Designing a minibinder against Pedobacter TonB

The target is the energy transducer TonB from Pedobacter: MKLALFILFFFPFVLKAQKVETSSKPVRNQTVLNSIDQQPEFEGGIPAWRNFLMKNLDPSRAAEAQDSLSFAKFGTRQMAIVRFTVCDDGSLCDFEVVNKQKVSPAVAQEALKVMKKSPSWIPAKSKGMNVKAAFQQPIIFSFED

The starting binder is: MPAIIILLAFQGNRAMRLIIRSDGSNFTLEVEKNEEEDTFDVELLDASIDVDEDLFEELADDVEEAFDEYQEFLDNQ

Folding the sequences together gives this model.
């Protein structure tokens, strides 16, 4: 009988990715509520955020800003971790490269410049109310010949 | 070539990756770490150019390295 297989599985494959759609979690020390019902979201979700990043990040621009001393100190592979706050009105503030001592100034500046171009986001929600939440975006710059 | 790897939707043992290369090519992959065997399952979700096996292996290696590096950062926070 085929009908019983469809009660719980008419969408068995499709929705496993909800938790993966968030590229970062709220700031660990500030997620004390654990009751955030909806994470902050770029309008259009992960596909739209992907397209924004793809349009605005430029590996060649980042590479041109490096020199041999920068590569000696920071390496040819540098992860910038950008954090910002999505306020309850969707505005973005408090942009920071939280590991700025691990990357060249040029990588940190490029990462910040692009993240600051972001339009407003859909705010996080807790118990039906918009709330502040941090968003954290890791960006790896690879400078291989 | 210069490239940027963006970690999207990082949660637990899974993440989505966007790779942007300086030649304008881009790729989206899904990565799941198998903690039991310390291996990765990698799937190509989208690509701007054709991807043969050699290119796929190169992309997979980049994504796996990025996953472990960010996880290490989180563990040391």
């Amino acid at each position: 009988m085929k009908l019983a297989l469809f009660i719980l599985f008419f969408f068995p494959f499709v929705l496993k990715a909800q938790k993966v759609e968030t590229s970062s979690k709220p700031v660990r020390n500030q997620t004390v509520l654990n009751s955030i019902d909806q994470q902050p979201e770029f309008e259009g979700g992960i596909p739209a955020w992907r397209n924004f990043l793809m349009k605005n990040l430029d590996p060649s621009r980042a590479a041109e800003a490096q020199d041999s001393l920068s590569f000696a100190k920071f390496g040819t592979r540098q992860m910038a971790i950008v954090r910002f706050t999505v306020c309850d009105d969707g505005s973005l503030c408090d942009f920071e490269v939280v590991n700025k001592q691990k990357v060249s100034p040029a990588v940190a500046q490029e990462a910040l410049k692009v993240m600051k171009k972001s339009p407003s986001w859909i705010p996080a929600k807790s118990k039906g109310m918009n709330v502040k939440a941090a968003f954290q975006q890791p960006i790896i710059f690879s400078f291989e010949d | 070539m210069p490239a940027i790897i963006i970690l999207l939707a990082f949660q637990g043992n899974r993440a989505m990756r966007l790779i942007i290369r300086s030649d304008g090519s881009n790729f989206t992959l899904e990565v799941e770490k198998n903690e039991e065997e310390d291996t990765f399952d990698v799937e190509l979700l989208d690509a701007s150019i054709d991807v043969d096996e050699d290119l796929f292996e190169e992309l997979a290696d980049d994504v796996e390295e990025a996953f472990d590096e960010y996880q290490e950062f989180l563990d040391n926070q």

All structures and effects on binding here are computed predictions, not measurements.

Problem: Briefly, what does the binder change Arg14Asn do to binding?

Solution: It is predicted to impair it. Neither side chain at this site in the binder's second strand steadily touches the target, so direct contacts do not explain the result. The pose shifts, and binder Ile6 gains the target's Leu53 and Met54 while binder Ile20 loses Pro59 and Thr28 loses Arg50. The starting design remains the incumbent, the best so far.

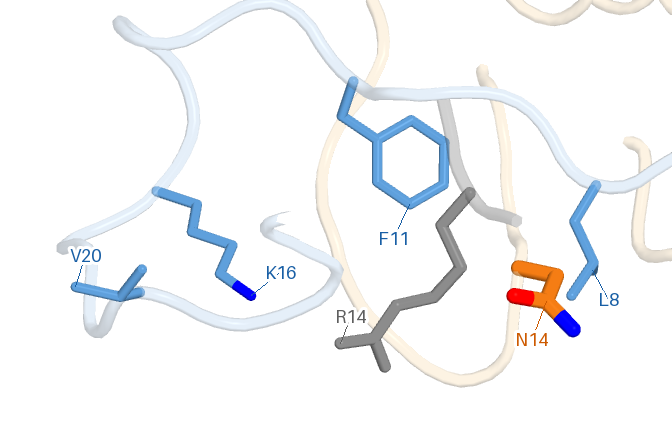
Arg14Asn near target Leu8 and Phe11, with the old side chain gray, the new one orange and target residues blue. Here and below, any dashes link polar atoms that lie close in one sampled model; only those that persist from model to model count as bonds in the text.

Problem: Suppose Ala3Lys, Ile20Leu and Asp62Glu were present. Would the binder be a poorer one?

Solution: No, a better one is predicted. In the first strand, Lys3 keeps the backbone hydrogen bond to target Ser142 and adds packing against it. Leu20 stays on target Met54 but leaves Pro59. In the helix, the longer Glu62 forms a salt bridge with target Arg77, which Asp62 only grazed. No single change can take the credit, and all three enter the incumbent.

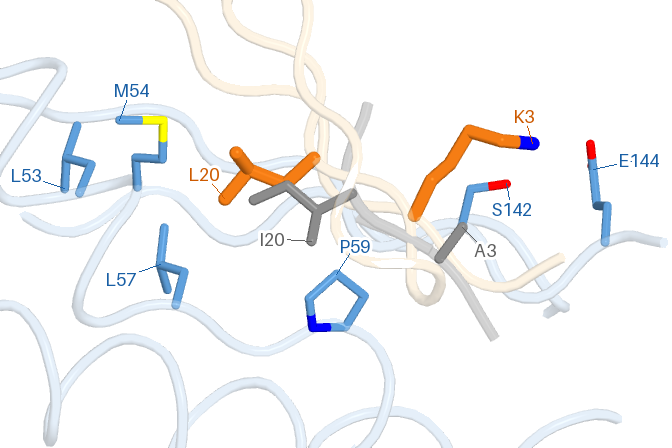
Ile20Leu and Ala3Lys with target Met54, Pro59 and Ser142.

Problem: What is the expected effect of Lys3Asn?

Solution: It is expected to diminish binding greatly. Asn3 keeps the backbone bond to target Ser142 but no longer packs against it, and the pose shifts. This suggests that a long side chain contributes something here beyond backbone pairing. Lys3 stays.

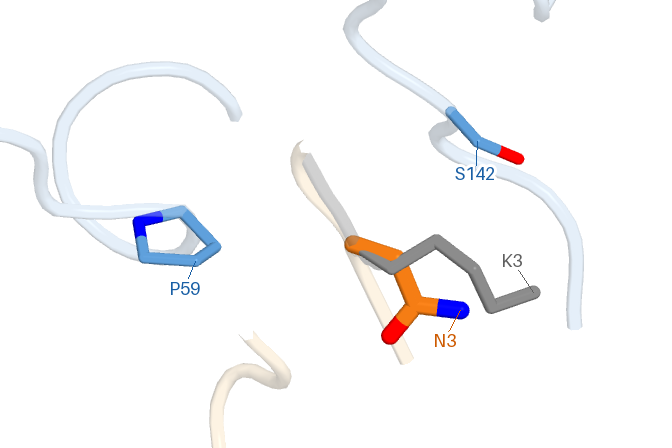
Lys3Asn with target Pro59 and Ser142, the old binder overlaid on the new pose.

Problem: Is there any binding benefit from Ile5Trp, Asp41Met and Phe56Leu?

Solution: None; the set is a large predicted liability. Like isoleucine, Trp5 pairs with the backbone of target Ile140 and packs on it, and binder positions 41 and 56 have no steady target contact before or after. The pose moves, but the contacts leave the loss unexplained. The incumbent stands.

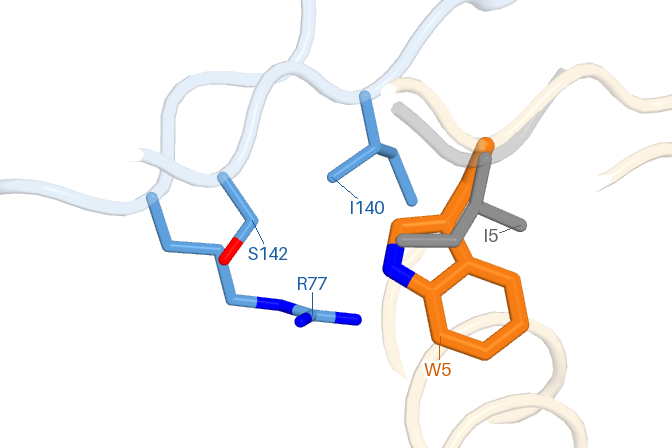
Ile5Trp with target Arg77, Ile140 and Ser142, the old binder overlaid on the new pose.

Problem: Is Lys3Arg something I would regret ordering?

Solution: Not really; predicted binding is about unchanged. Arg3 preserves the contacts with target Ser142, adds a hydrogen bond to it and forms a salt bridge with target Glu144. It also brings its positive charge close to target Arg77, which may offset the gains. The incumbent keeps lysine.

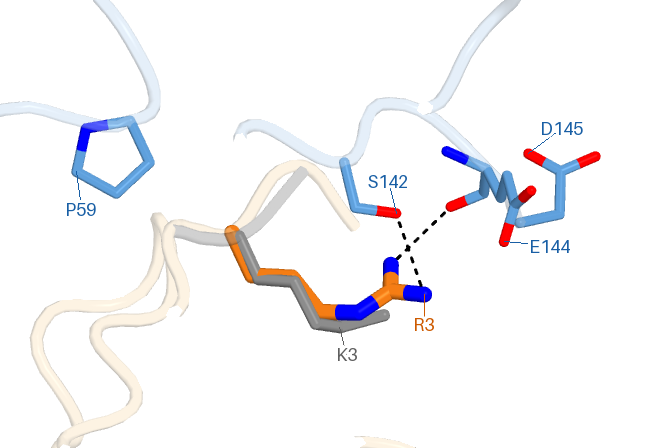
Lys3Arg with target Ser142, Glu144 and Asp145, the old binder overlaid on the new pose.

Problem: Were the binder to carry Ile5Ala, Ala9Ile and Ser22Glu, how would it fare?

Solution: Likely far worse than the incumbent, which stays. Ala5 loses both the packing and the backbone bond with target Ile140, and binder Ile6 takes them over. Binder Lys3 lets go of Ser142, so the strand appears to have slipped. Ile9 gains packing on target Ile46 and Arg50, while Glu22, in a loop, loses serine's faint touch on target Pro59 and Ser60.

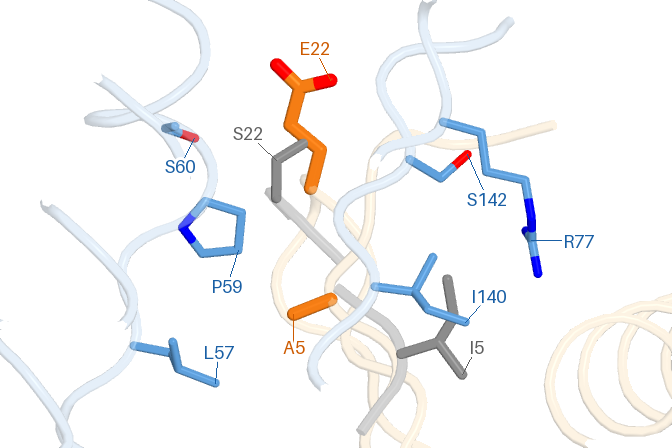
Ile5Ala and Ser22Glu with target Leu57, Pro59, Ser60 and Ile140.

Problem: In short, how does Leu7Val affect binding?

Solution: It is predicted to impair it severely. Val7 still packs on target Pro138 and hydrogen-bonds to Gln137, but loses the backbone bond with Pro138. As the pose shifts, binder Leu18 also leaves target Arg50. A shorter side chain that branches next to the backbone may seat the strand less well. Leu7 stays.

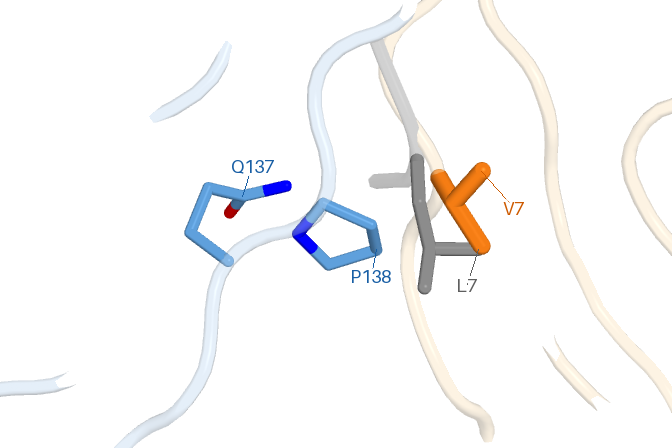
Leu7Val with target Gln137 and Pro138.

Problem: Suppose the binder had Ile4Asp, Leu7Ile and Asp38Glu. Would it bind more poorly?

Solution: Yes, much more poorly, by prediction. Ile4 lay against the target's nonpolar Leu57, Pro59 and Phe141, an unwelcoming place for a charge, and Asp4 instead pairs with the backbone of Ser142. Ile7 leaves target Gln137 and Pro138 for Leu53, Leu57 and Ile139, and binder Ile5 loses its bond to Ile140. Position 38 makes no steady contact either way. The strand seems to be out of register, and the variant is dropped.

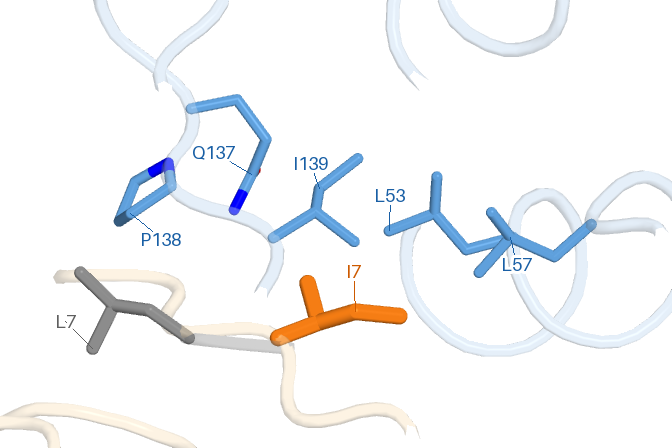
Leu7Ile with target Leu53, Leu57, Pro138 and Ile139.

Problem: What effect should I expect from Leu20Glu?

Solution: Binding is expected to diminish sharply. Leu20, in the second strand, packs on target Met54, whereas glutamate hardly reaches it. The salt bridge from binder Asp46 to target Arg50 also goes. A carboxylate is probably a poor match for this greasy helix surface, and leucine is retained.

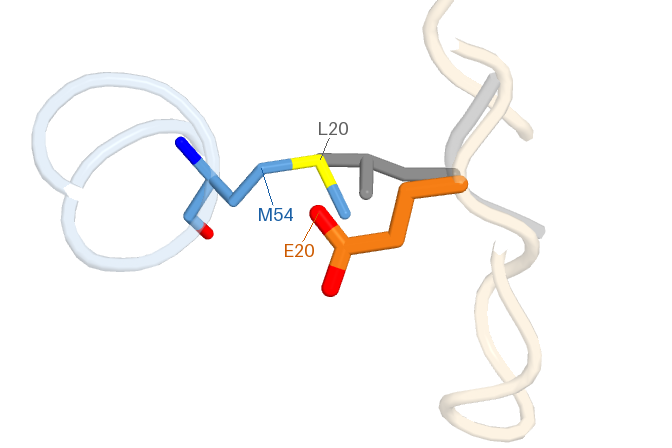
Leu20Glu with target Met54, the old binder overlaid on the new pose.

Problem: Does binding gain anything from Lys3His, Ile4Tyr and Ile6Tyr?

Solution: No, they carry a heavy predicted cost. His3 moves from target Ser142 to Pro59 and Phe143. Tyr4 abandons the target's Leu57, Pro59 and Phe141 to pair with Ser142, and Tyr6 leaves Leu57 to pair with Ile140 in place of binder Ile5. The rings may be too bulky for the original register, though the changes cannot be separated. The incumbent holds.

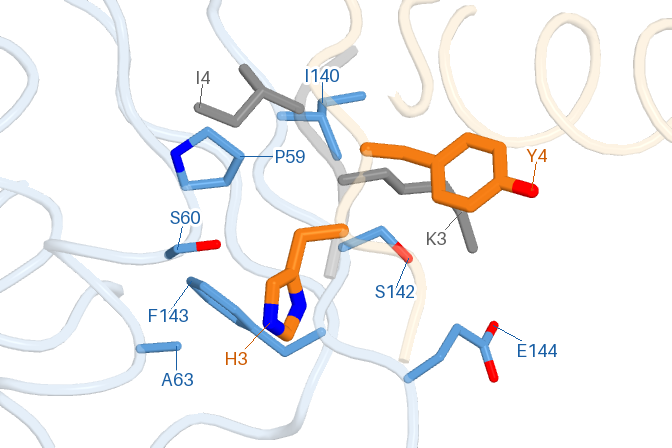
Lys3His and Ile4Tyr with target Pro59, Ser142 and Phe143.

Problem: Would I regret ordering Phe10Gln?

Solution: No, it improves predicted binding. Phe10, in the first strand, had no steady target contact, and Gln10 only brushes target Phe11, so contacts say little about why. A polar side chain may suit the site better than an unused aromatic ring, or the accompanying shift in pose may help. This variant becomes the incumbent.

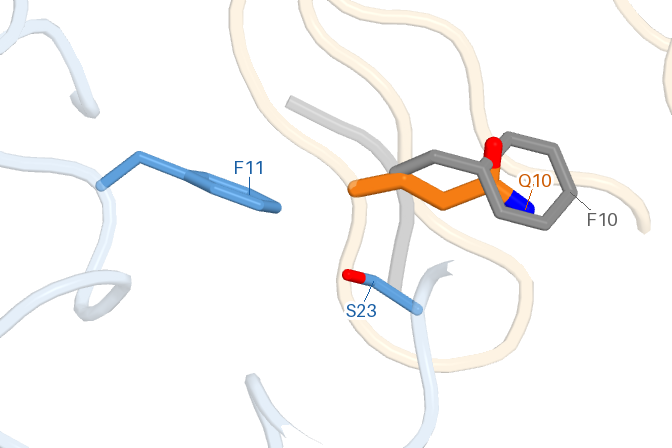
Phe10Gln with target Phe11 and Ser23, the old binder overlaid on the new pose.

Problem: How would a binder with Leu20Trp, Glu65Tyr and Gln77Trp compare with the incumbent?

Solution: It would likely be worse. Trp20 extends leucine's packing on target Met54 and Leu57 to Leu53 and Pro59, and the binder's terminal Trp77 goes from grazing target Gln136 to packing on Val98 and Asn99. However, Tyr65 cannot keep the salt bridge to target Arg77, and binder Asp46 loses its bridge to Arg50. The extra packing apparently fails to compensate, and none of the changes is kept.

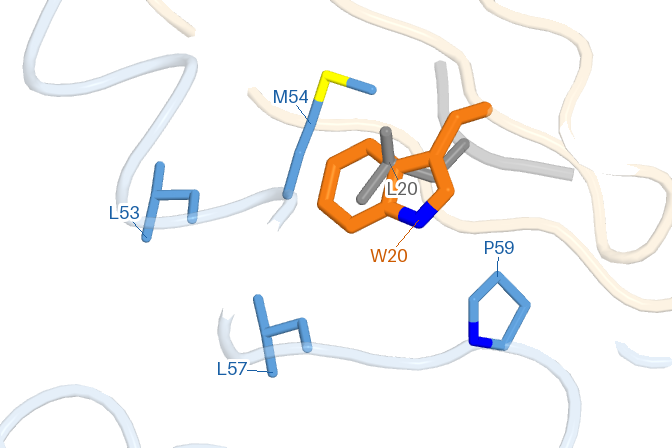
Leu20Trp with target Leu53, Met54, Leu57 and Pro59.

Problem: Briefly, what do Ile6Met, Ala15Gly and Asp46Glu mean for binding?

Solution: They are predicted to impair it. Met6 stays on target Leu53 but trades Leu57 for Met54 and Gln137. Gly15 loses a light touch on target Phe11. Glu46, in the fourth strand, keeps the charge but not the salt bridge to target Arg50, hinting that length matters there too. The incumbent is unchanged.

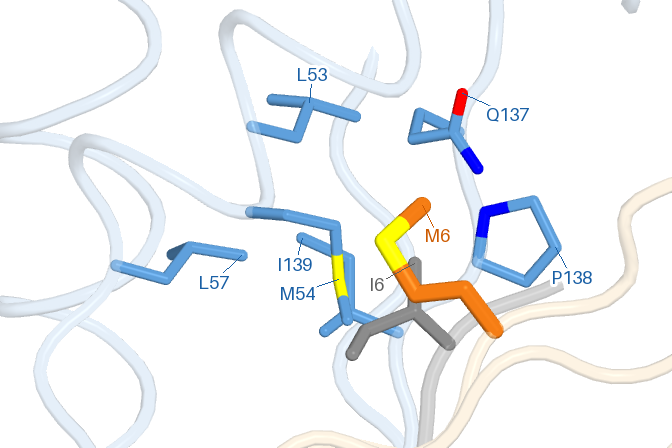
Ile6Met with target Leu53, Met54, Leu57 and Gln137.

Problem: Suppose Ile5Val, Leu8His and Asp46Met were present. Would binding suffer?

Solution: Yes, greatly, according to the prediction. Val5 keeps the backbone bond to target Ile140 but stops packing on it. His8 retains leucine's contacts with target Ile46 and Arg50 and adds Phe13, while uncharged Met46 gives up the salt bridge to Arg50. Either loss could contribute, as could the more polar residue at position 8. The variant is set aside.

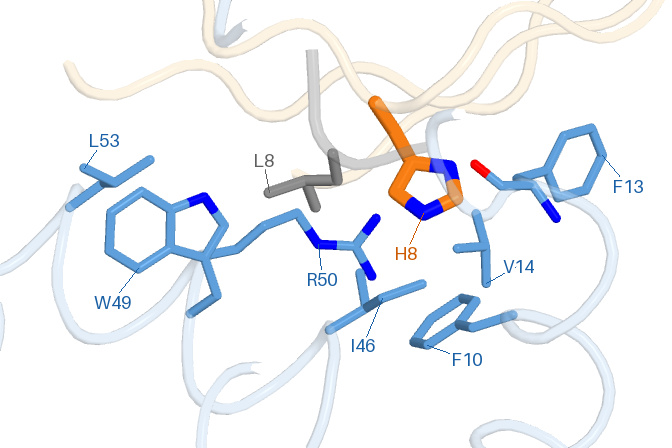
Leu8His with target Phe13, Ile46, Trp49 and Arg50.

Problem: What is the expected effect of Ile6Val, Gln10Asn and Glu37Asp?

Solution: Essentially none is expected. The smaller Val6 only skims target Leu53 and Leu57, Asn10 grazes target Pro12, Phe13 and Pro138 instead of Phe11, and loop position 37 still has no steady contact. Binder Leu7 gains a backbone bond to target Pro138 and packing on Ile140, which may balance the looser fit. The incumbent stays.

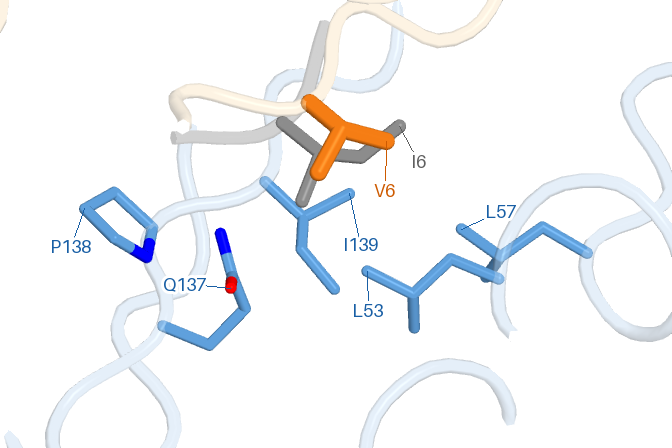
Ile6Val with target Leu53, Leu57, Gln137 and Pro138.

Problem: Any binding benefit from Asp41Asn, Glu43Asp and Glu65Lys?

Solution: No benefit and no harm are predicted. Binder positions 41 and 43 make no steady target contact before or after. Lys65 still packs on target Arg77 but replaces a salt bridge with neighboring like charges. That bridge seems dispensable, perhaps because binder Glu62 and Glu69 also pair with Arg77 in the incumbent, which is retained.

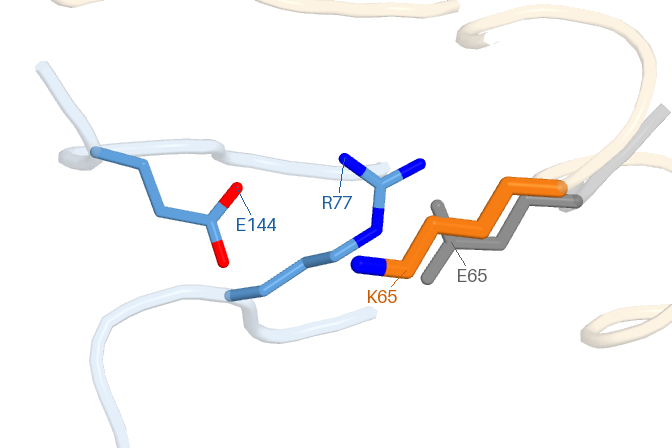
Glu65Lys with target Arg77 and Glu144.

The best design overall carries Ala3Lys, Phe10Gln, Ile20Leu and Asp62Glu, and is predicted to bind far better than the start, with a confidently modelled interface. Its sequence is: MPKIIILLAQQGNRAMRLILRSDGSNFTLEVEKNEEEDTFDVELLDASIDVDEDLFEELADEVEEAFDEYQEFLDNQ

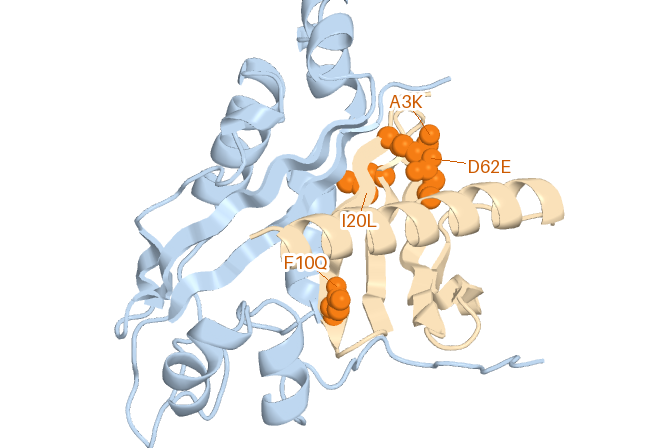
The final complex, with the target pale blue, the binder pale orange and side chains that differ from the start as orange spheres.

The predictions favor a first strand held in register along the target, with binder positions 3, 5 and 7 meeting Ser142, Ile140 and Gln137. Position 3 prefers a long, positive lysine or arginine to asparagine, and position 7 prefers leucine to valine. Isoleucine is the best-supported choice at positions 4 and 5, although alternatives were tried only alongside other changes. Binder Ile4, Ile6, Leu8, Leu18 and Leu20 cover the target's surface around Ile46, Arg50, Leu53, Met54, Leu57 and Pro59. Medium-sized aliphatic side chains are favored here, and variants that added acids or large rings fared worse.

Around that core, the predictions favor polar glutamine over phenylalanine at binder position 10, arginine over asparagine at 14, and aspartate at 46, opposite target Arg50. The binder's helix offers glutamates to target Arg77, of which Glu65 appears replaceable, and rests Tyr70 and Phe73 on target Met79 and Ile81. Extra contacts alone are not enough, and changes that displace the first strand are best avoided.